The target is an HPr family phosphocarrier protein from Eubacteriales, or possibly one domain of it. The site is mostly strands and their adjoining loops, with both charged and hydrophobic side chains. The binder is a 125-residue nanobody, numbered sequentially along its chain.

Target sequence: MKIMRIKLNTLNDANSLVKSIDKYNYDIDAVCGRYVIDAKSIMGLLSLGIPKEIFIVIHTNNKDVISKFEEDISKWKVEE

Starting binder: QVQLVESGGGLVQAGGSLRLSCAASGRTDGTTAMGWFRQAPGKEREFVAAIILTVGSTYYADSVKGRFTISRDNAKNTVYLQMNSLKPEDTAVYYCAASRRRDIDVLRPEDYDYWGQGTQVTVSS

Computed backbone of the complex, before any changes:
Amino acid sequence: MKIMRIKLNTLNDANSLVKSIDKYNYDIDAVCGRYVIDAKSIMGLLSLGIPKEIFIVIHTNNKDVISKFEEDISKWKVEE
Amino acid sequence: QVQLVESGGGLVQAGGSLRLSCAASGRTDGTTAMGWFRQAPGKEREFVAAIILTVGSTYYADSVKGRFTISRDNAKNTVYLQMNSLKPEDTAVYYCAASRRRDIDVLRPEDYDYWGQGTQVTVSS
Repeated sequence: MKIMRIKLNTLNDANSLVKSIDKYNYDIDAVCGRYVIDAKSIMGLLSLGIPKEIFIVIHTNNKDVISKFEEDISKWKVEE
Repeated sequence: QVQLVESGGGLVQAGGSLRLSCAASGRTDGTTAMGWFRQAPGKEREFVAAIILTVGSTYYADSVKGRFTISRDNAKNTVYLQMNSLKPEDTAVYYCAASRRRDIDVLRPEDYDYWGQGTQVTVSS
């Protein structure tokens, strides 16, 4: 699994993120502090309070899936 | 189903140390978080420490910060609680807990579905 940090600045960012990742047949976690939520849930993401930095994790070891997922979320990525 | 087995409890003098272990077995893939809770006689179960297994972040109750450390063995389905500078008020039954759920708050015992049998820690003055 690969851990990525992203920032959602607006409600539209959260909605766009969900639309971009909903196609994956894998669990995707959004981790913010002590909370772990389903990243495919718009209501879950909004409950964290926007704007927010979160960790996002797709539950697979398939390198091709991870690479495509990383491309799909790249516009929200925060460099470490 | 996940089975959790705690070990490492015992009697120790104040100022001493103990290391608790929690071995998880069964369907351990997809476990979201593991944590330690404790219950002293006549008190409600309280949060001690938790780890989010995907990202490795850790959380502690204020009463144990700086004295207790939660960790995990990367090669095993085991979490540890290193308890240093123990005080008589740390005396309790310590429970390991695990969650496979999403949409959880790791501080809430209600968000954990799997619990160990508990291990007694007694700190004498």

All structures and binding outcomes here are computed predictions, and none has been measured. Each mutation is made in the binder, on the best design so far.

## Trial 1: R102N

Problem: R102 in CDR3 forms salt bridges with the target's D27, D29 and D38 and hydrogen-bonds to its I28 backbone. Does R102N strengthen the binder's hold?

Solution: No, predicted binding gets far weaker. The variant has no reliable pose, probably because short, neutral asparagine cannot replace those salt bridges.

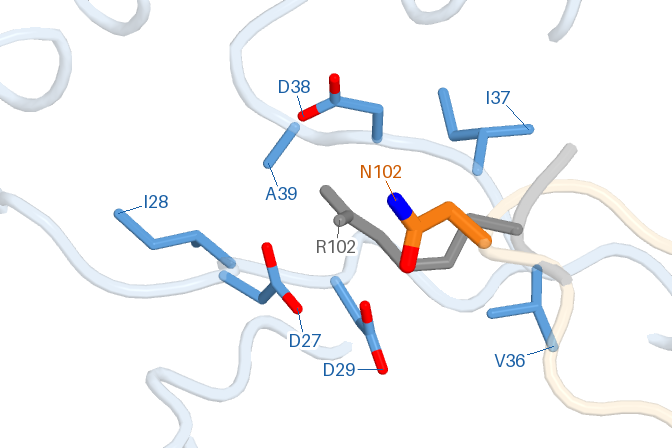
R102N laid onto the earlier pose near target D27, D29 and D38, with the old side chain gray, the new one orange and target residues blue. These views use one predicted model apiece and draw its polar contacts as dashes; the discussion ignores those that don't recur across predictions.

## Trial 2: T32F

Problem: T32 in CDR1 rests against target V36. Claim: T32F makes a better binder. Agree or disagree?

Solution: Disagree; it is predicted to bind worse. The ring leaves V36 for the target's D29 and H59, while binder R102 gains contact with target I37. Phenylalanine may be too large for threonine's spot.

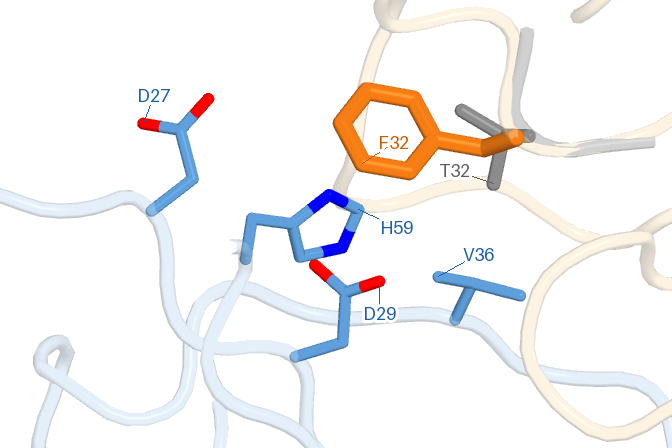
T32F with target D29, V36 and H59.

## Trial 3: V55F

Problem: V55 in CDR2 touches the target's I3 and V31. Does V55F compromise binding?

Solution: Yes, the prediction is that it does. The ring keeps both contacts and also reaches the target's own F55, so the contacts leave the loss unexplained.

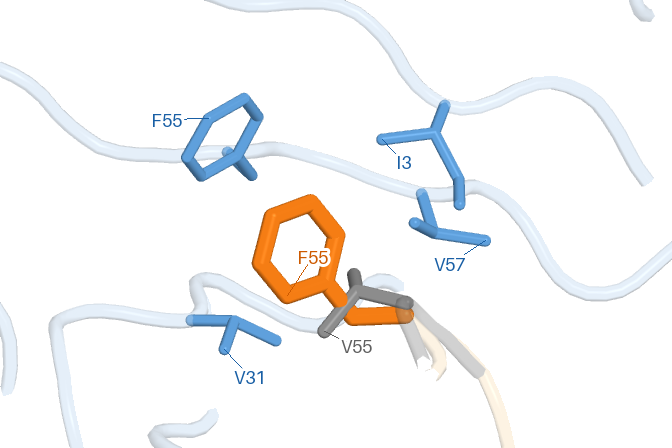
V55F with target I3, V31 and F55.

## Trial 4: L107W

Problem: L107 in CDR3 lies against target R34. After L107W, does the binder bind more or less avidly?

Solution: Less avidly, the prediction suggests. Tryptophan still touches only R34, so its bulk adds no partner, though no clear cause emerges.

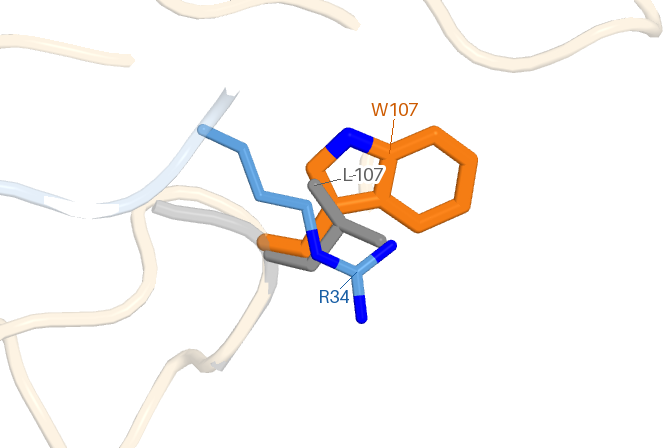
L107W beside target R34.

## Trial 5: D105P

Problem: D105 in CDR3 contacts the target's R34 and Y35, forming a salt bridge with R34. Is the D105P variant a stronger or weaker binder?

Solution: Far weaker, as modelled, and its placement is uncertain. Proline removes the charge and may also distort the loop, whose neighbouring residues make backbone hydrogen bonds to the target.

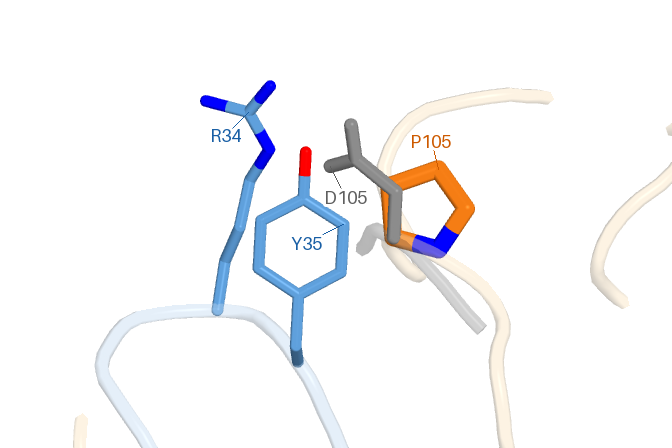
D105P with target R34 and Y35.

## Trial 6: R102L

Problem: Binder R102 pairs with the target's D27, D29 and D38. What does R102L do to affinity?

Solution: It lowers predicted affinity. Leucine settles against target I37 and D38, but nonpolar contact seems a poor exchange for salt bridges.

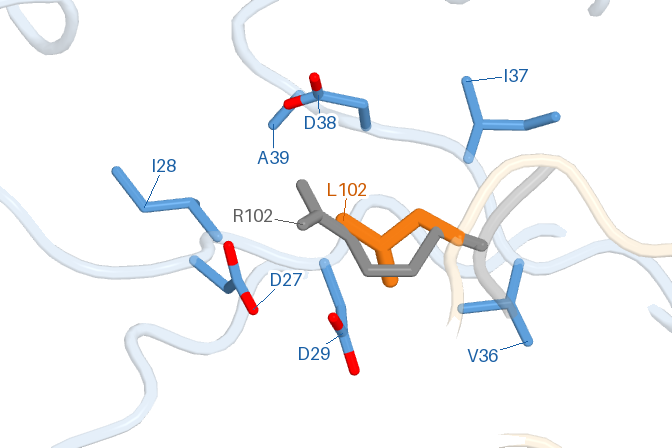
R102L with target D27, D29, I37 and D38.

## Trial 7: Y59H

Problem: Y59 in CDR2 touches the target's G33 and R34 and hydrogen-bonds to the G33 backbone. Does Y59H strengthen the binder's hold?

Solution: Yes, it strengthens predicted binding and is carried forward. Histidine keeps the same interactions, while binder D103 loses contact with target I37. The smaller ring may fit this loop better, but the contacts do not show why.

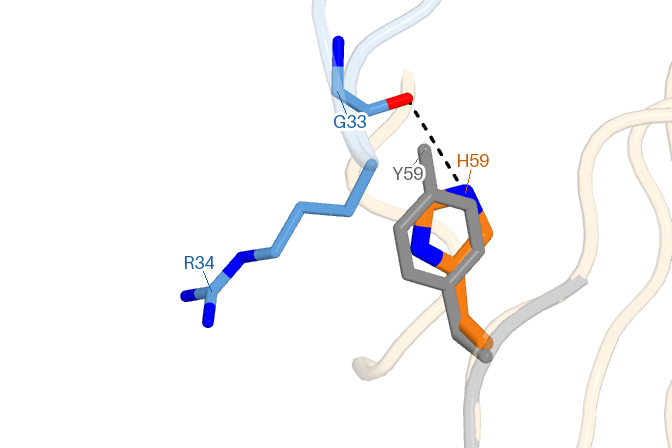
Y59H with target G33 and R34.

## Trial 8: D103M

Problem: D103 in CDR3 hydrogen-bonds to the backbone of target V36 and D38. Claim: D103M improves on the best design so far. Agree or disagree?

Solution: Agree, it is predicted to bind better, and the mutation stays. Methionine gives up those bonds and packs against target I37. A flexible, uncharged chain may suit a spot between hydrophobic I37 and acidic D38.

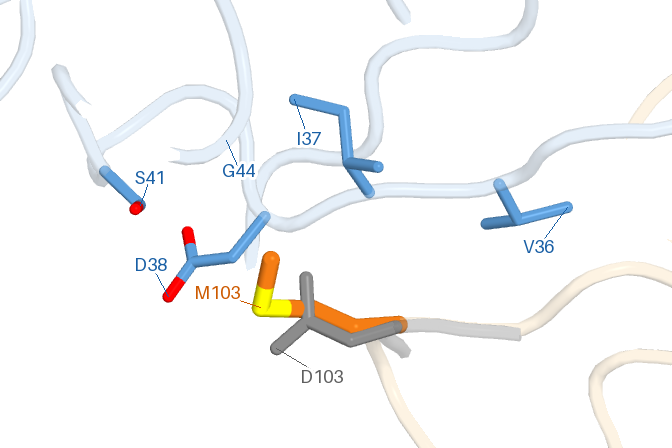
D103M with target V36, I37 and D38.

## Trial 9: D105H

Problem: Binder D105 touches target Y35 and pairs with R34. Does D105H compromise binding?

Solution: Yes, computed binding suffers. Histidine touches both residues but forms no salt bridge. Binder I52 also loses contact with R34, and the binder's positive K65 now sits near that arginine. Losing the negative charge is the likely cause.

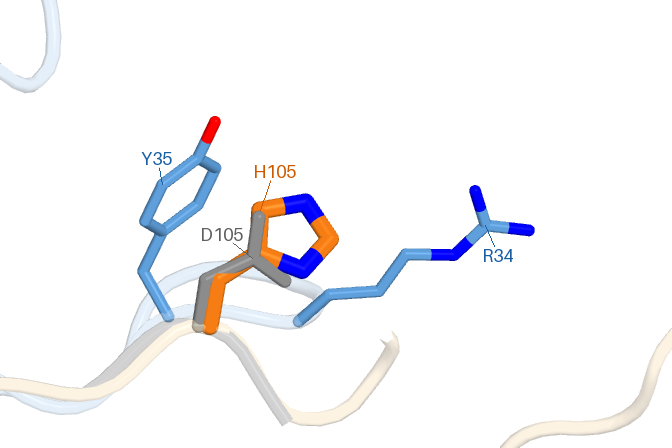
D105H with target R34 and Y35.

## Trial 10: R102Y

Problem: Binder R102 still engages the target's three aspartates. After R102Y, does the binder bind more or less avidly?

Solution: Far less avidly, by prediction. Tyrosine hydrogen-bonds to target D29 and touches V36, I37 and D38. Binder T54 also bonds to D29 and touches target H59. These additions apparently cannot replace a positive charge.

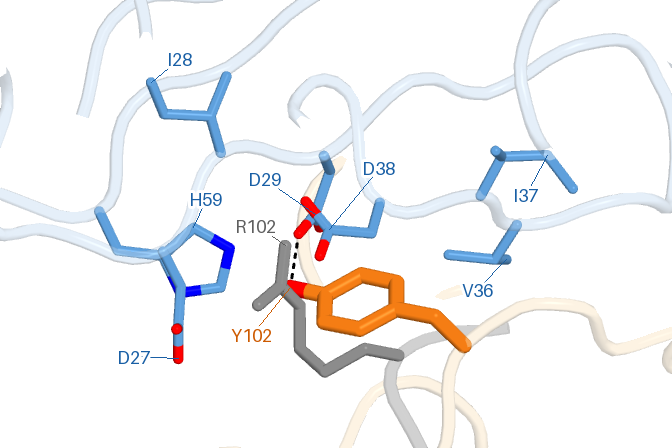
R102Y with target D29, V36, I37 and D38.

## Trial 11: I104M

Problem: I104 in CDR3 packs against target V36, and their backbones are hydrogen-bonded. Is the I104M variant stronger or weaker?

Solution: Neither; it is predicted to be about on par, so isoleucine stays. Methionine keeps both interactions, probably because it is also hydrophobic and offers the same backbone.

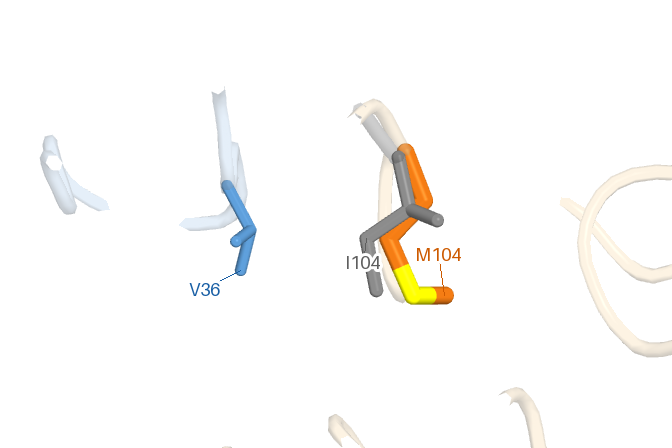
I104M beside target V36.

## Trial 12: M103L

Problem: Binder M103 rests on target I37. What does M103L do to affinity?

Solution: It lowers predicted affinity. Leucine also touches I37, so the contacts do not separate the two. Its branched shape may fit less easily than methionine's longer, unbranched chain.

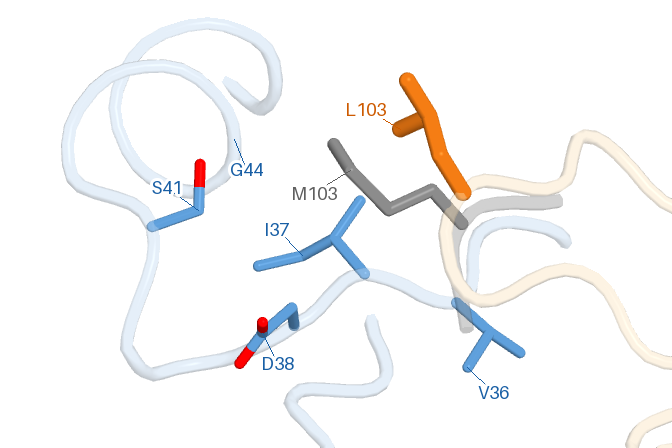
M103L with target V36, I37 and D38.

## Trial 13: I52F

Problem: I52 in CDR2 sits against the target's V31, R34 and V36. Does I52F strengthen the binder's hold?

Solution: No, modelled binding gets much weaker. Phenylalanine keeps these neighbours and adds target Y35, but the rigid ring may crowd a space that isoleucine already fills.

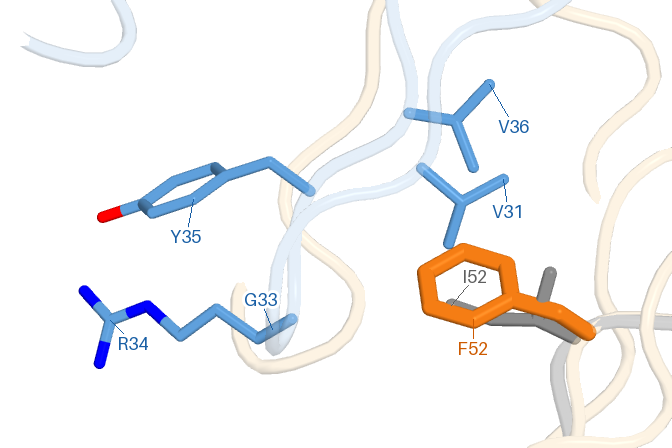
I52F with target V31, R34, Y35 and V36.

## Trial 14: R102V

Problem: Besides its salt bridges, binder R102 makes a backbone hydrogen bond with target D38. Claim: R102V makes a better binder. Agree or disagree?

Solution: Disagree; it is expected to bind far worse. Valine keeps only the backbone bond and packing with D38. Like the other neutral replacements, it presumably leaves the acidic cluster without a countercharge.

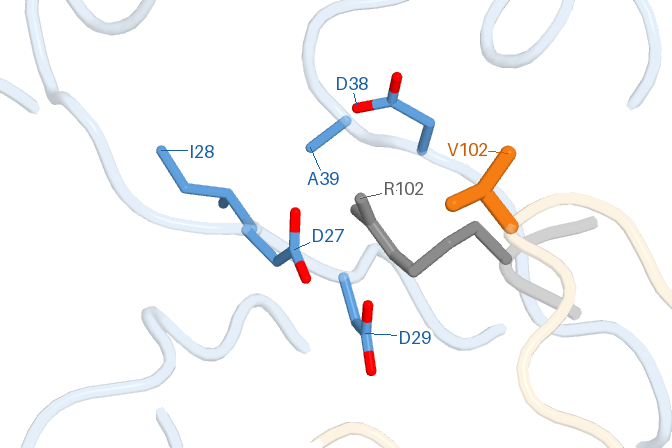
R102V with target D27, D29 and D38.

## Trial 15: I104L

Problem: Binder I104 meets target V36 through both side chain and backbone. Does I104L compromise binding?

Solution: No, predicted binding roughly matches the best design so far, which is kept. Leucine preserves both interactions, suggesting that the exact shape of this hydrophobic side chain matters little.

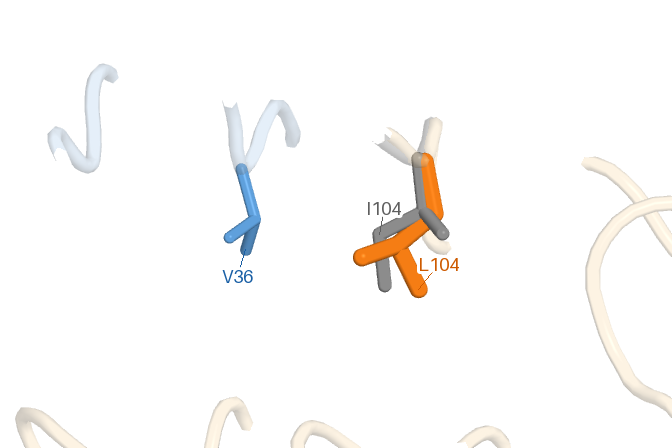
I104L beside target V36.

## Trial 16: L107W

Problem: Binder L107 still touches target R34, in a design now carrying Y59H and D103M. After L107W, does it bind more or less avidly?

Solution: Apparently neither; predicted binding looks unchanged, and leucine stays. Tryptophan again touches only R34. The contacts do not explain why it was costlier in the starting design.

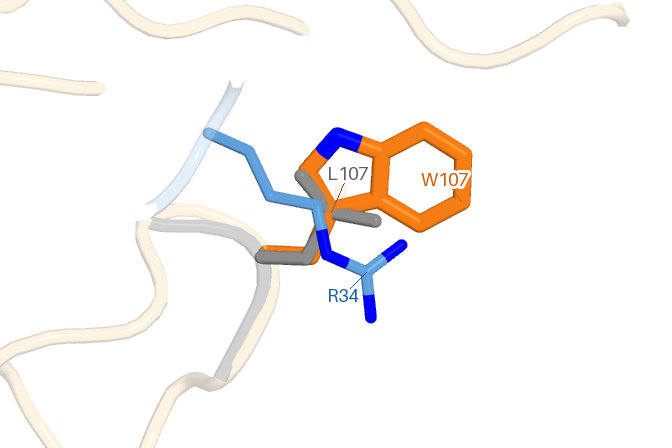
L107W beside target R34.

## Trial 17: T54S

Problem: T54 in CDR2 only grazes the target's I3, D29, V31 and H59. Is the T54S variant stronger or weaker?

Solution: Stronger, as predicted, and the mutation is kept. Serine hydrogen-bonds to target D29. Dropping threonine's methyl group may let the hydroxyl turn toward the carboxylate.

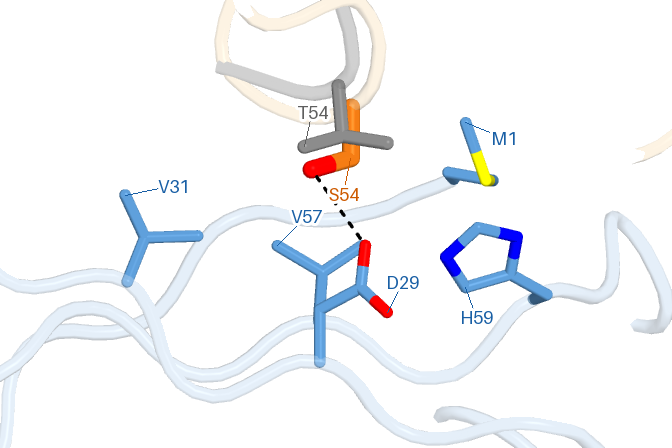
T54S with target D29, V31 and H59.

## What this target wants

The best design overall carries T54S, Y59H and D103M. It is predicted to bind far better than the start, with a confidently modelled interface.

Final binder: QVQLVESGGGLVQAGGSLRLSCAASGRTDGTTAMGWFRQAPGKEREFVAAIILSVGSTHYADSVKGRFTISRDNAKNTVYLQMNSLKPEDTAVYYCAASRRRMIDVLRPEDYDYWGQGTQVTVSS

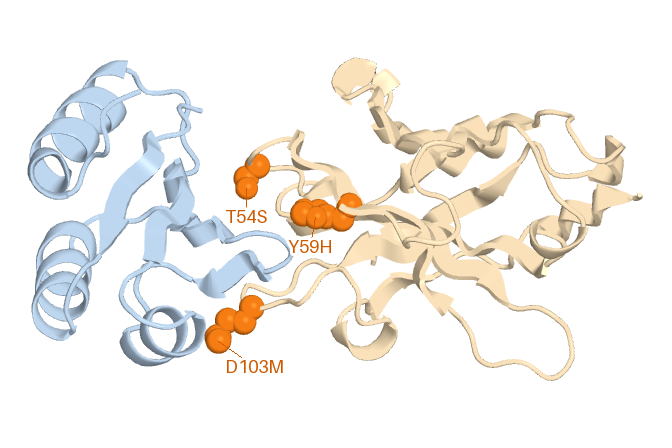
The final complex, with the target pale blue, the binder pale orange and the changed side chains as orange spheres.

The predictions favor matched charges in CDR3: arginine at binder position 102 for the target's acidic cluster of D27, D29 and D38, and aspartate at 105 for target R34. Every replacement tried at either position weakens predicted binding.

Around these charges, they favor methionine at 103 against target I37, and isoleucine, leucine or methionine at 104 against V36. Binder positions 104 and 106 also make backbone hydrogen bonds with target V36 and R34, which look worth preserving.

In CDR2, the predictions favor serine at 54 for bonding to target D29, histidine at 59 for the G33 backbone, and isoleucine at 52 and valine at 55 against the hydrophobic surface around V31. They argue against phenylalanine at binder positions 32, 52 and 55, and show no benefit from tryptophan at 107. On this surface, touching more residues does not by itself improve predicted binding.